The target was a putative Se/S carrier protein-like domain-containing protein from Syntrophomonadaceae.

Target sequence: MDKSLFRTNDYCLFTFGSTSHALKAEAHLKRIGANFITIPTLREISASCGLSIKMYCDNREAYYCSIKENNILVDGVYHVTKRGNKLELQKIEGK

Starting nanobody, numbered sequentially along the chain: QVQLQESGGGLVQAGGSLRLSCAASGSTFSNLIMGWYRQAPGKEREFVAAIDIFGTTDYADSVKGRFTISRDNAKNTVYLQMNSLKPEDTAVYYCAVTDFREGERLYWGQGTQVTVSS

Predicted complex (target, then binder):
Amino acid sequence: MDKSLFRTNDYCLFTFGSTSHALKAEAHLKRIGANFITIPTLREISASCGLSIKMYCDNREAYYCSIKENNILVDGVYHVTKRGNKLELQKIEGK
Amino acid sequence: QVQLQESGGGLVQAGGSLRLSCAASGSTFSNLIMGWYRQAPGKEREFVAAIDIFGTTDYADSVKGRFTISRDNAKNTVYLQMNSLKPEDTAVYYCAVTDFREGERLYWGQGTQVTVSS
């Protein structure tokens, strides 16, 4: 089932340690025409910044590398699966 | 709590235009993602358009090129400009906000009727 990022039940997230990096990431990904949206950081995730970037997981490696090459720090990467009203999270890159 | 108030619906001839508005009140994280859904008689409620706080949008294929979603962050208001309306667009249009603290649950307004006559 192919759903837009606003409605998909299976996606990946970048989280950030600061609002500065989240805003830089948003601006950068928009500039390069990336397919993403910005959402509030899920309550289940312990992060300093309340903004997260949501994308299809197939794009996560390319977007991560692009952000890193531009000196923008990602705090965490998560795979999220929604079942009904419950979210299941798996941290992909734990550093 | 978020409260949603839609306006701008009405009766219009095919080929015409309408602009829907939805003001969100309440101080919540859920106002970051706003959108529109619609429900025609005898059909399930369907996605129309959504927008994030930075202006990234998506549209249902059936409305692409005819409808434009936009938002005014200072007013917490989302708009749906509907052009080139067709009888198939006849429905109750609902404003929606996503609550990310409750598993991405949607909150709905009461809806506004759009009727497109031939």
């Amino acid at each position: 089932m192919d759903k837009s990022l606003f409605r998909t039940n299976d996606y990946c997230l970048f989280t950030f340690g600061s609002t500065s990096h989240a805003l830089k990431a948003e601006a950068h990904l928009k500039r390069i025409g990336a397919n993403f949206i910005t959402i509030p950081t899920l309550r289940e995730i312990s992060a300093s910044c309340g903004l997260s970037i949501k994308m299809y997981c197939d794009n996560r490696e390319a977007y991560y590398c692009s952000i890193k090459e531009n000196n923008i720090l990602v705090d965490g990467v998560y795979h999220v699966t929604k079942r009904g009203n419950k979210l299941e999270l798996q941290k992909i890159e734990g550093k | 709590q978020v409260q949603l108030q839609e306006s701008g619906g009405g009766l219009v001839q095919a080929g015409g235009s309408l602009r829907l508005s939805c003001a969100a009140s309440g101080s919540t994280f859920s106002n970051l993602i706003m959108g529109w859904y619609r429900q025609a008689p005898g059909k399930e409620r369907e996605f129309v358009a959504a927008i994030d706080i930075f202006g990234t949008t998506d549209y249902a294929d059936s409305v692409k090129g005819r409808f434009t979603i936009s938002r005014d962050n200072a007013k917490n208001t989302v708009y749906l400009q509907m052009n080139s309306l067709k009888p198939e667009d006849t429905a109750v249009y609902y404003c929606a906000v996503t609550d990310f603290r409750e598993g991405e649950r949607l909150y709905w307004g009461q809806g506004t009727q759009v009727t497109v006559s031939s």

All structures, and all gains and losses in binding, were computed predictions that were not checked by experiment.

Trial 1 made two changes to the binder, I33→V in CDR1 and F54→L in CDR2, and was predicted to strengthen binding. V33 kept its contact with target F6 but no longer reached I39. L54 still lay against target E26 and T38, but lost L23, L51 and a backbone hydrogen bond to K30. The pose shifted: binder N31 replaced L32 against target P40, binder Y37 engaged target D2, and binder F47 and D58 gave up contacts. The smaller side chains may have allowed a better overall fit, although neither was tested alone. This variant became the working design.

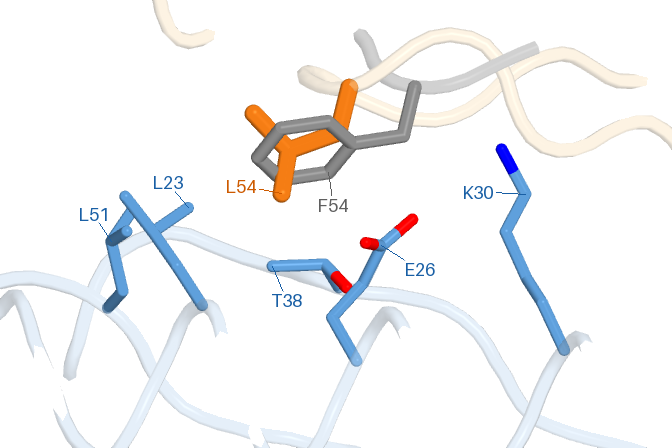
F54→L beside target L23, E26, K30, T38 and L51, with the old side chain gray, the new one orange and target residues blue. Each close-up shows one of several predicted models, with close polar atoms joined by dashes; a bond that most other predictions lack is treated as absent in the text.

In trial 2, T98→E in CDR3 was predicted to leave binding about the same. The threonine had only grazed target F6, whereas the longer glutamate packed against it. The closer contact brought no evident benefit, and T98 was retained.

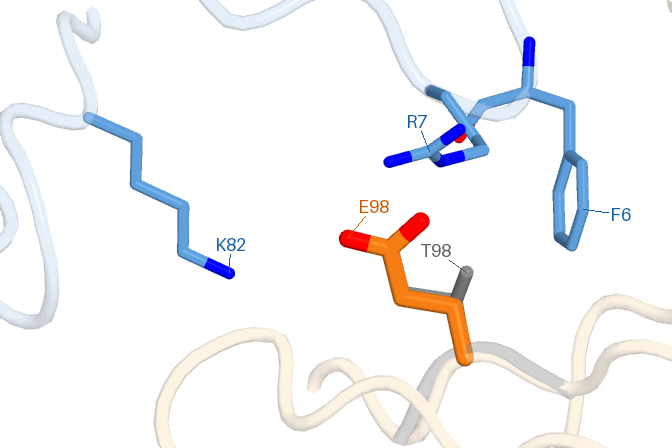
T98→E near target F6, R7 and K82.

Trial 3 combined D52→V in CDR2 with L106→D in CDR3 and was predicted to weaken binding greatly. D52 had rested against target I37 and T38 and hydrogen-bonded to the T38 backbone, while L106 had covered target F6 and R7. The variant could not be placed reliably on the target. A valine side chain cannot form that hydrogen bond, and aspartate would bring a charge next to an aromatic ring, so either change could have been responsible. Both were discarded.

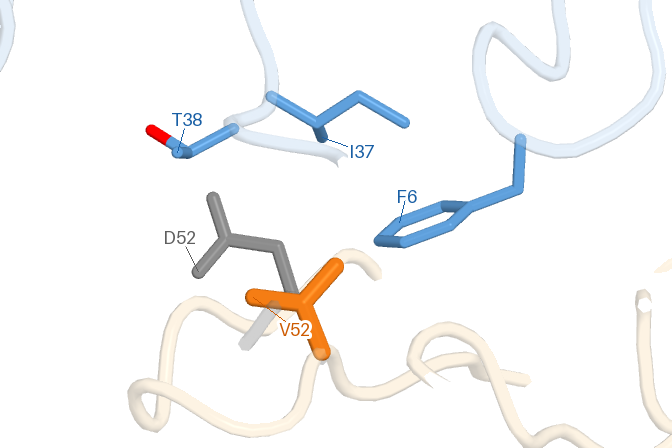
D52→V near target F6, I37 and T38.

The CDR2 change T56→H, in trial 4, was predicted to be advantageous. The threonine had made only glancing contact with target E26, K30 and F36. Histidine packed against K30 and F36, and nearby binder L54 regained target L23. The flat imidazole ring probably reached a surface, formed by the lysine chain and the phenyl ring, that threonine was too short to cover. H56 entered the working design.

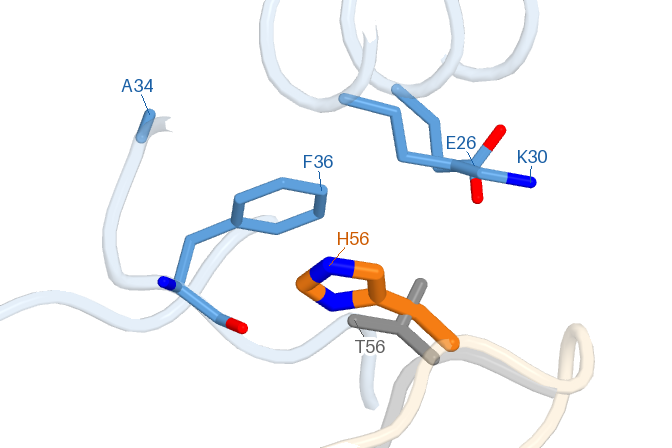
T56→H beside target E26, K30, A34 and F36.

Trial 5 introduced D58→Q in CDR2, which was predicted to be tolerated without benefit. Where aspartate had scarcely reached target N35, glutamine hydrogen-bonded to N35 and the F36 backbone and lay against I37. However, binder L54 lost target L23, and binder R101 lost its hydrogen bonds to the backbone of target S46 and A47. The gains and losses may have cancelled, and the working design was unchanged.

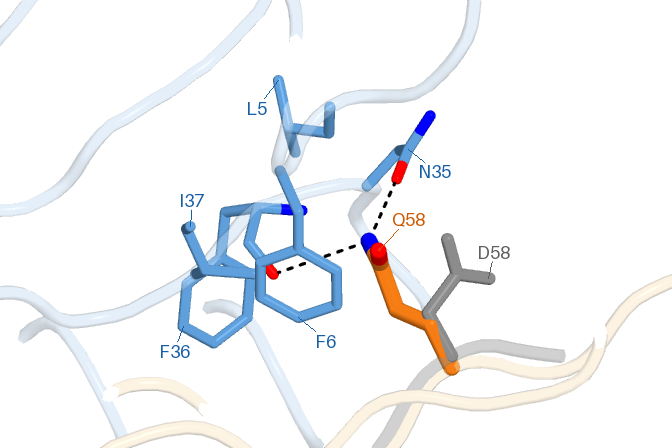
D58→Q with target L5, F6, N35, F36 and I37.

In trial 6, the CDR3 pair T98→S and E104→V was predicted to be severely damaging. In the working design, T98 now packed against target F6. E104 hydrogen-bonded to target Y11, lay against Y11, K82 and L87, and bonded to K82 through its own backbone. No dependable complex emerged for the variant, which was dropped. Valine lacks both the reach and the carboxylate of glutamate, a plausible cause, but a contribution from the serine could not be excluded.

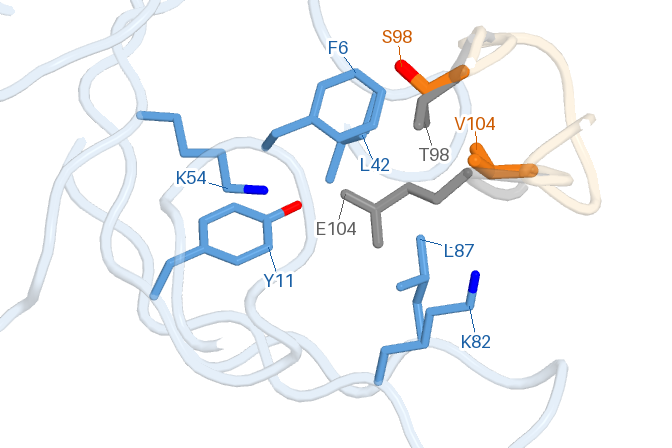
E104→V and T98→S laid onto the earlier design's pose, with target F6, Y11, K54, K82 and L87.

Trial 7 paired H56→R with F100→D in CDR3, and predicted binding weakened sharply. H56 had contacted target K30 and F36, and F100 had sat among target I39, P40, L42 and K54. The variant's position on the target was uncertain. A short, charged aspartate would probably suit that largely nonpolar patch poorly despite the nearby lysine, and arginine might be repelled by target K30. Neither change was kept.

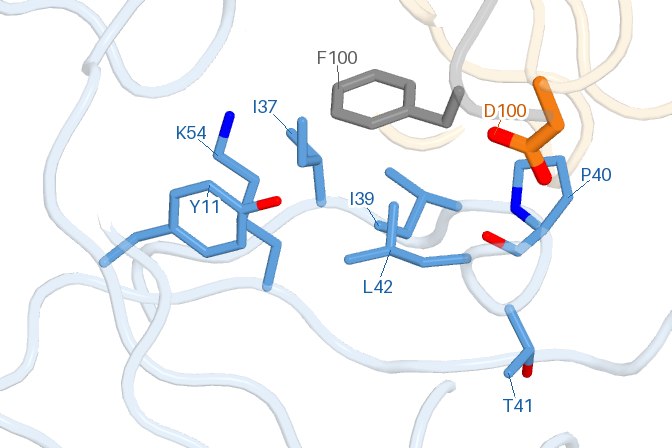
F100→D laid onto the earlier design's pose, among target I39, P40, L42 and K54.

Trial 8 tested L54→F with F100→D and was predicted to be highly damaging. L54 had touched target L23, E26 and T38, but the restored phenylalanine could not be assessed because no reliable pose was obtained. The aspartate shared with trial 7 pointed to loss of the ring at binder position 100 as a likely cause, without isolating it. The working design stood.

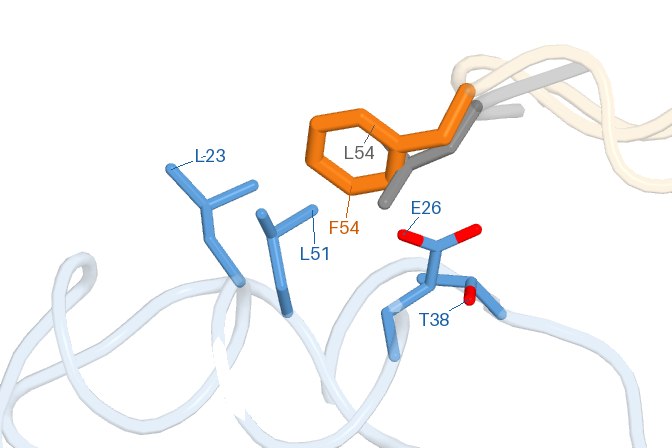
L54→F beside target L23, E26, T38 and L51.

R101→Y and E104→K, made together in CDR3 in trial 9, were predicted to weaken binding severely. R101 had packed against target P40, R43 and C49 and hydrogen-bonded to the backbone of T41, S46 and A47, despite sharing a positive charge with R43. Tyrosine was unlikely to reproduce that network. The lysine reversed the charge at binder position 104, next to target K82, and may have introduced repulsion. The variant had no convincing pose in which to check either explanation and was set aside.

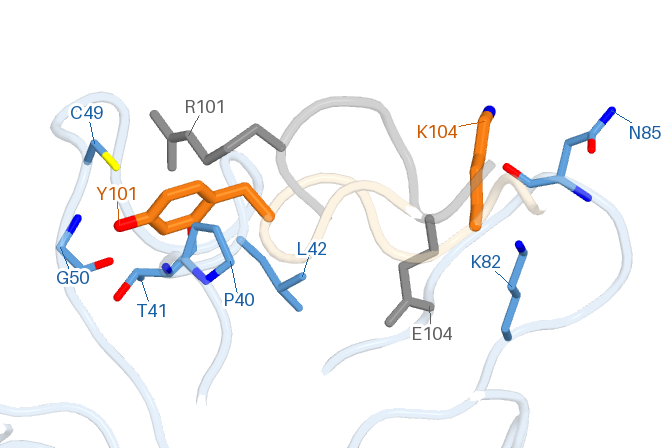
R101→Y and E104→K laid onto the earlier design's pose, with target P40, T41, L42, C49 and K82.

Trial 10 made G35→F in CDR1 and A96→F in CDR3, with a large predicted weakening of binding. G35 had barely met target F6, whereas F35 packed against both F6 and R7. In contrast, F96 lost the alanine's contact with target F6 and only brushed R7. Binder Y37 exchanged its hydrogen bonds to target D2 and S4 for one to R7. The added rings probably crowded the space that received target F6, outweighing the new contacts, and the small residues were retained.

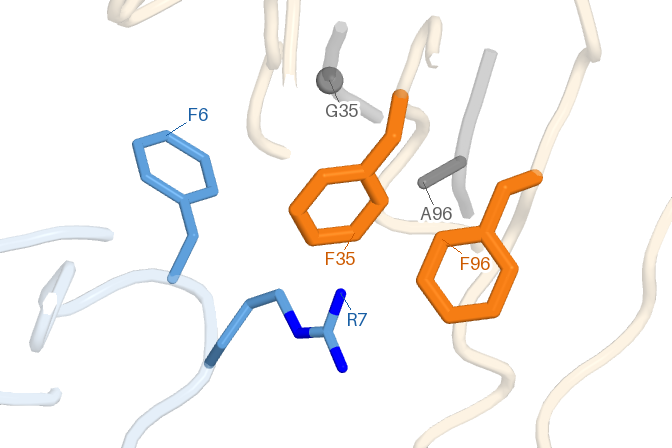
G35→F and A96→F around target F6 and R7.

In trial 11, A50→L and I53→W in CDR2 were predicted to be strongly damaging. A50 had lain against target F6, and I53 along target T38, I39 and P40. Both replacements stayed hydrophobic but added bulk where the surfaces already met, which suggested a steric problem at one or both sites. The variant could not be positioned with confidence and was not carried forward.

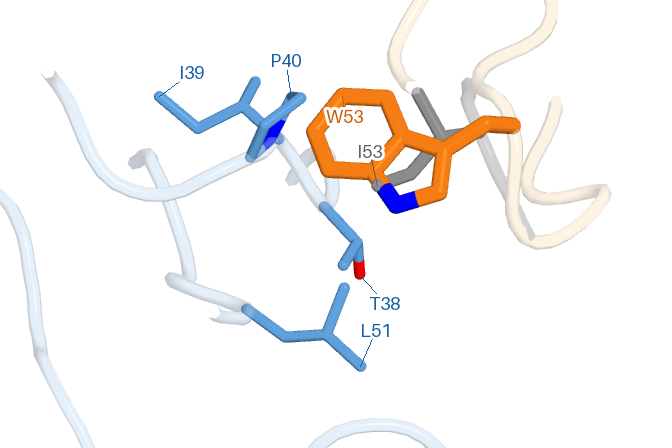
I53→W laid onto the earlier design's pose, beside target T38, I39, P40 and L51.

Trial 12 combined I53→Y with E104→N and gave much weaker predicted binding. No trustworthy pose showed the new contacts. Tyrosine may have been too large for the site on target T38, I39 and P40, while the shorter, neutral asparagine may have failed to reach target Y11 or to complement K82. The two effects could not be separated, and both changes were rejected.

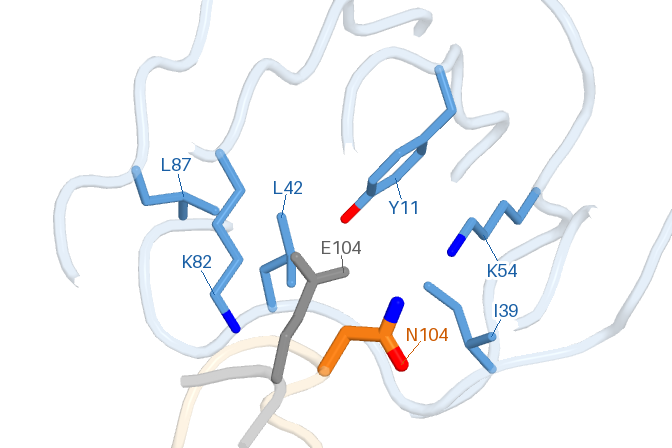
E104→N with target Y11, K54, K82 and L87.

The changes in trial 13, D52→H, G103→K and R105→N, were predicted to damage binding heavily. G103 and R105 in CDR3 had only skimmed target K82, whereas D52 had hydrogen-bonded to the backbone of target T38. Disruption of that bond was one candidate cause, and a new positive charge near target K82 was another. The arrangement of the complex was unresolved, and the working design remained as it was.

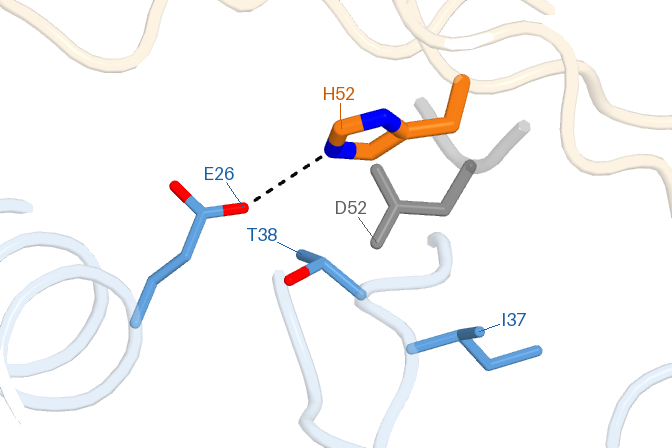
D52→H near target E26, I37 and T38.

Trial 14 introduced N31→V, V33→I and F100→L, which together were predicted to weaken binding greatly. In CDR1, N31 had contacted target P40 and V33 target F6. Leucine preserved the nonpolar character of F100 but may not have matched its flat face against target I39, P40, L42 and K54. The variant yielded no credible pose, so the CDR1 changes also remained suspect, and none of the three was adopted.

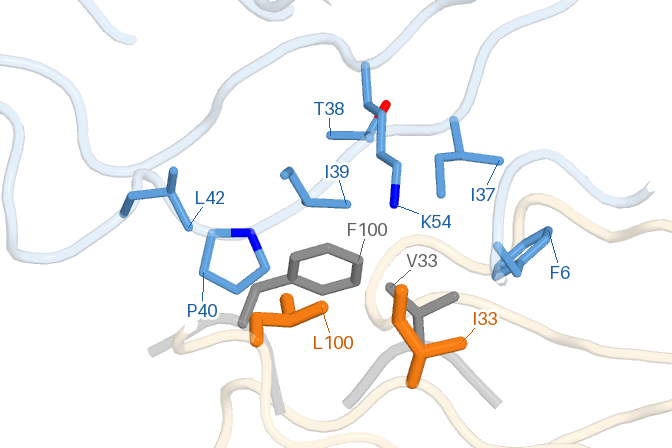
F100→L and V33→I with target F6, I39, P40, L42 and K54.

In trial 15, H56→T, T98→I and G103→Y were predicted to be tolerated, with little net effect. The return to threonine loosened the contact with target K30 and F36. Binder L54 also lost target L23, and binder R101 its bonds to target S46 and A47. Meanwhile, I98 packed against target R7 as well as F6, and Y103 reached target E44. These additions may have offset the loss of the histidine, but the variant did not replace the working design.

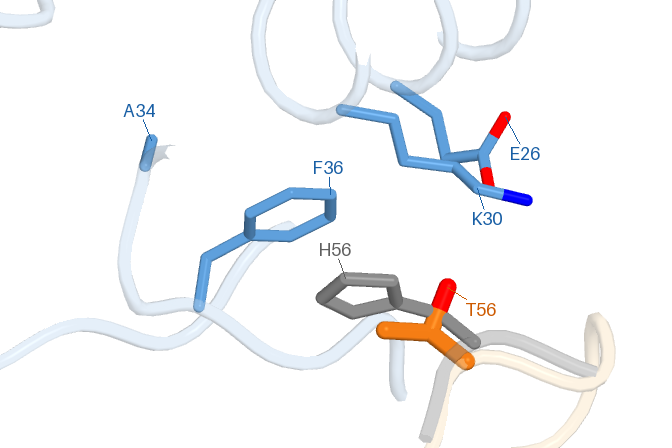
H56→T beside target E26, K30, A34 and F36.

Trial 16 made N31→T and L106→F, and predicted binding was essentially unchanged. T31 kept the contact with target P40, and F106 those with target F6 and R7, although binder Y37, L54 and R101 gave up contacts elsewhere. Binder position 106 thus appeared to accept an aromatic as well as an aliphatic side chain. Neither change was taken up.

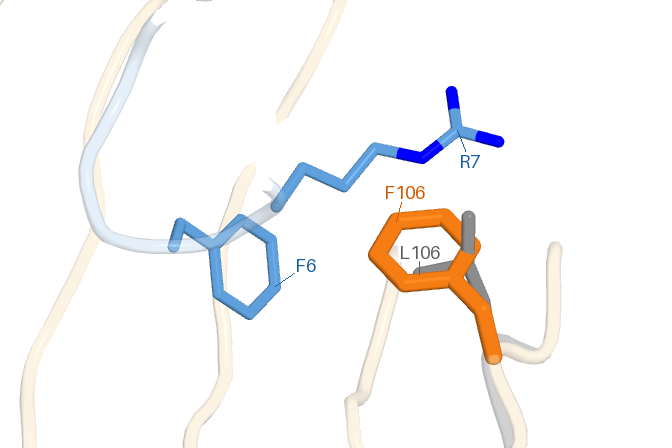
L106→F against target F6 and R7.

D52→G and F100→Y, in trial 17, were predicted to be severely damaging. Glycine lost the hydrogen bond to the target T38 backbone and hardly touched I37 or T38. Y100 preserved the packing against target I39, P40, L42 and K54 and added a hydrogen bond to K54, while binder V33 and I53 gained contacts. The visible losses lay at binder position 52, making glycine the likelier cause. The pair was discarded.

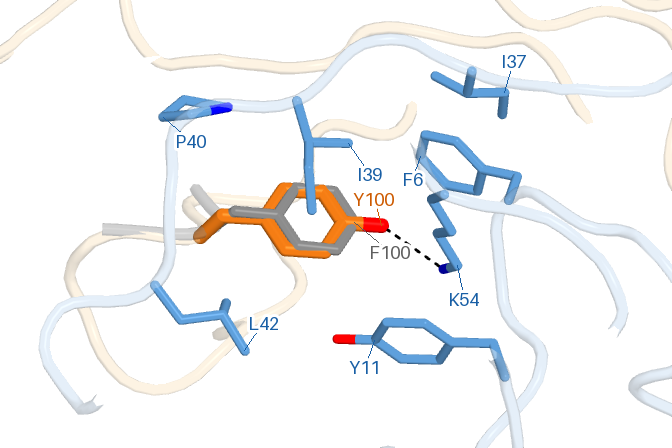
F100→Y among target I39, P40, L42 and K54.

Trial 18 combined M34→A in CDR1 with D58→Q and F100→Y and was predicted to strengthen binding. Binder position 34 only grazed target F6 before and after. Q58 hydrogen-bonded to target N35 and lay against I37. Y100 retained the phenylalanine's packing and added hydrogen bonds to target K54 and the F6 backbone, and the backbone of binder G103 bonded to target K82. Binder N31, L54 and R101 lost contacts with target P40, L23 and S46, respectively.

Because D58→Q alone had been neutral, the tyrosine hydroxyl was a plausible contributor, although no variant isolated it or A34. The result also supported the inference that losing D52 had caused the damage in trial 17. All three changes entered the working design.

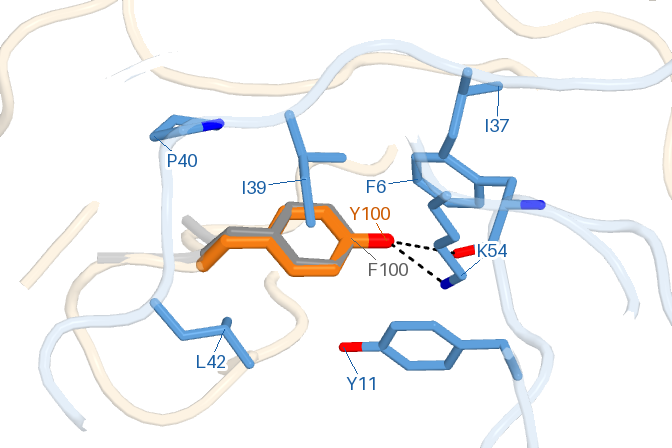
F100→Y with target F6, I39, P40, L42 and K54.

In trial 19, Y100→G was predicted to weaken binding drastically. Glycine removed both the ring that had packed against target I39, P40, L42 and K54 and the hydroxyl available for hydrogen bonding, and the binder no longer had a well-defined pose. As a single change, it tied the loss directly to binder position 100, probably through the missing side chain and perhaps also through greater loop flexibility. Y100 was retained.

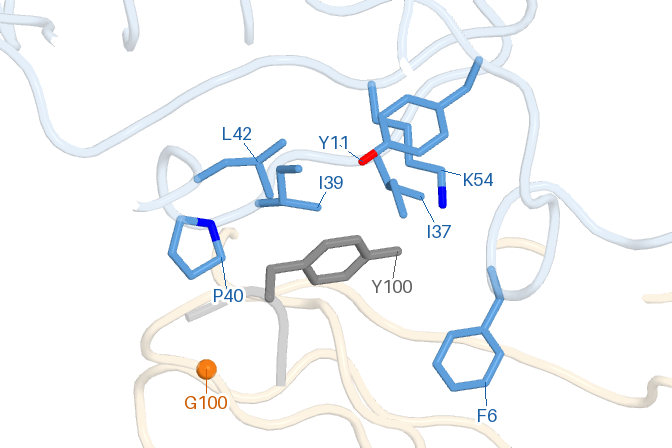
Y100→G laid onto the earlier design's pose, with target F6, I39, P40, L42 and K54.

The best design overall was that of trial 18, carrying I33→V, M34→A, F54→L, T56→H, D58→Q and F100→Y. It was predicted to bind far more strongly than the starting nanobody, and its interface was modelled with confidence.

Final sequence: QVQLQESGGGLVQAGGSLRLSCAASGSTFSNLVAGWYRQAPGKEREFVAAIDILGHTQYADSVKGRFTISRDNAKNTVYLQMNSLKPEDTAVYYCAVTDYREGERLYWGQGTQVTVSS

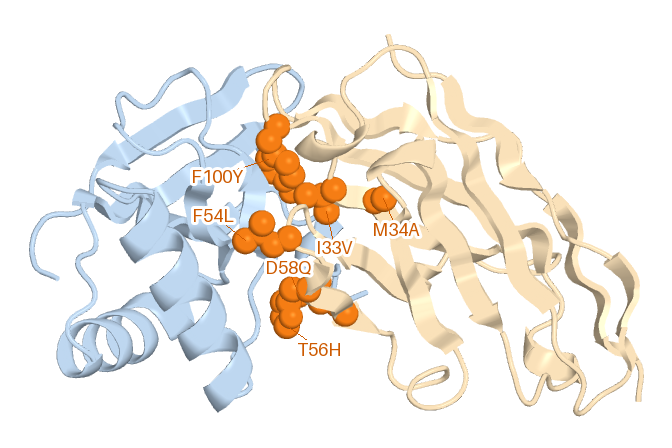
The final complex, with the target pale blue, the binder pale orange and the side chains that differ from the start as orange spheres.

Taken together, the predictions favored an aromatic residue at binder position 100 against target I39, P40, L42 and K54, with tyrosine adding hydrogen bonds. They also favored keeping binder D52 at the backbone of target T38, and binder E104 beside target Y11 and K82. Every variant that replaced either acid, or binder I53 or R101, fared much worse, though always alongside other changes. In CDR2, the preferred combination placed a moderately sized L54 on target E26 and T38, the H56 ring on target K30 and F36, and Q58, neutral by itself, at target N35.

Around target F6, the predictions favored a lining of small binder residues, V33, G35, A50 and A96, with a hydrophobic side chain at position 106 and some freedom at position 98. They argued against adding bulk to that lining or to binder position 53, removing the ring at 100, or placing positive charge near target K82.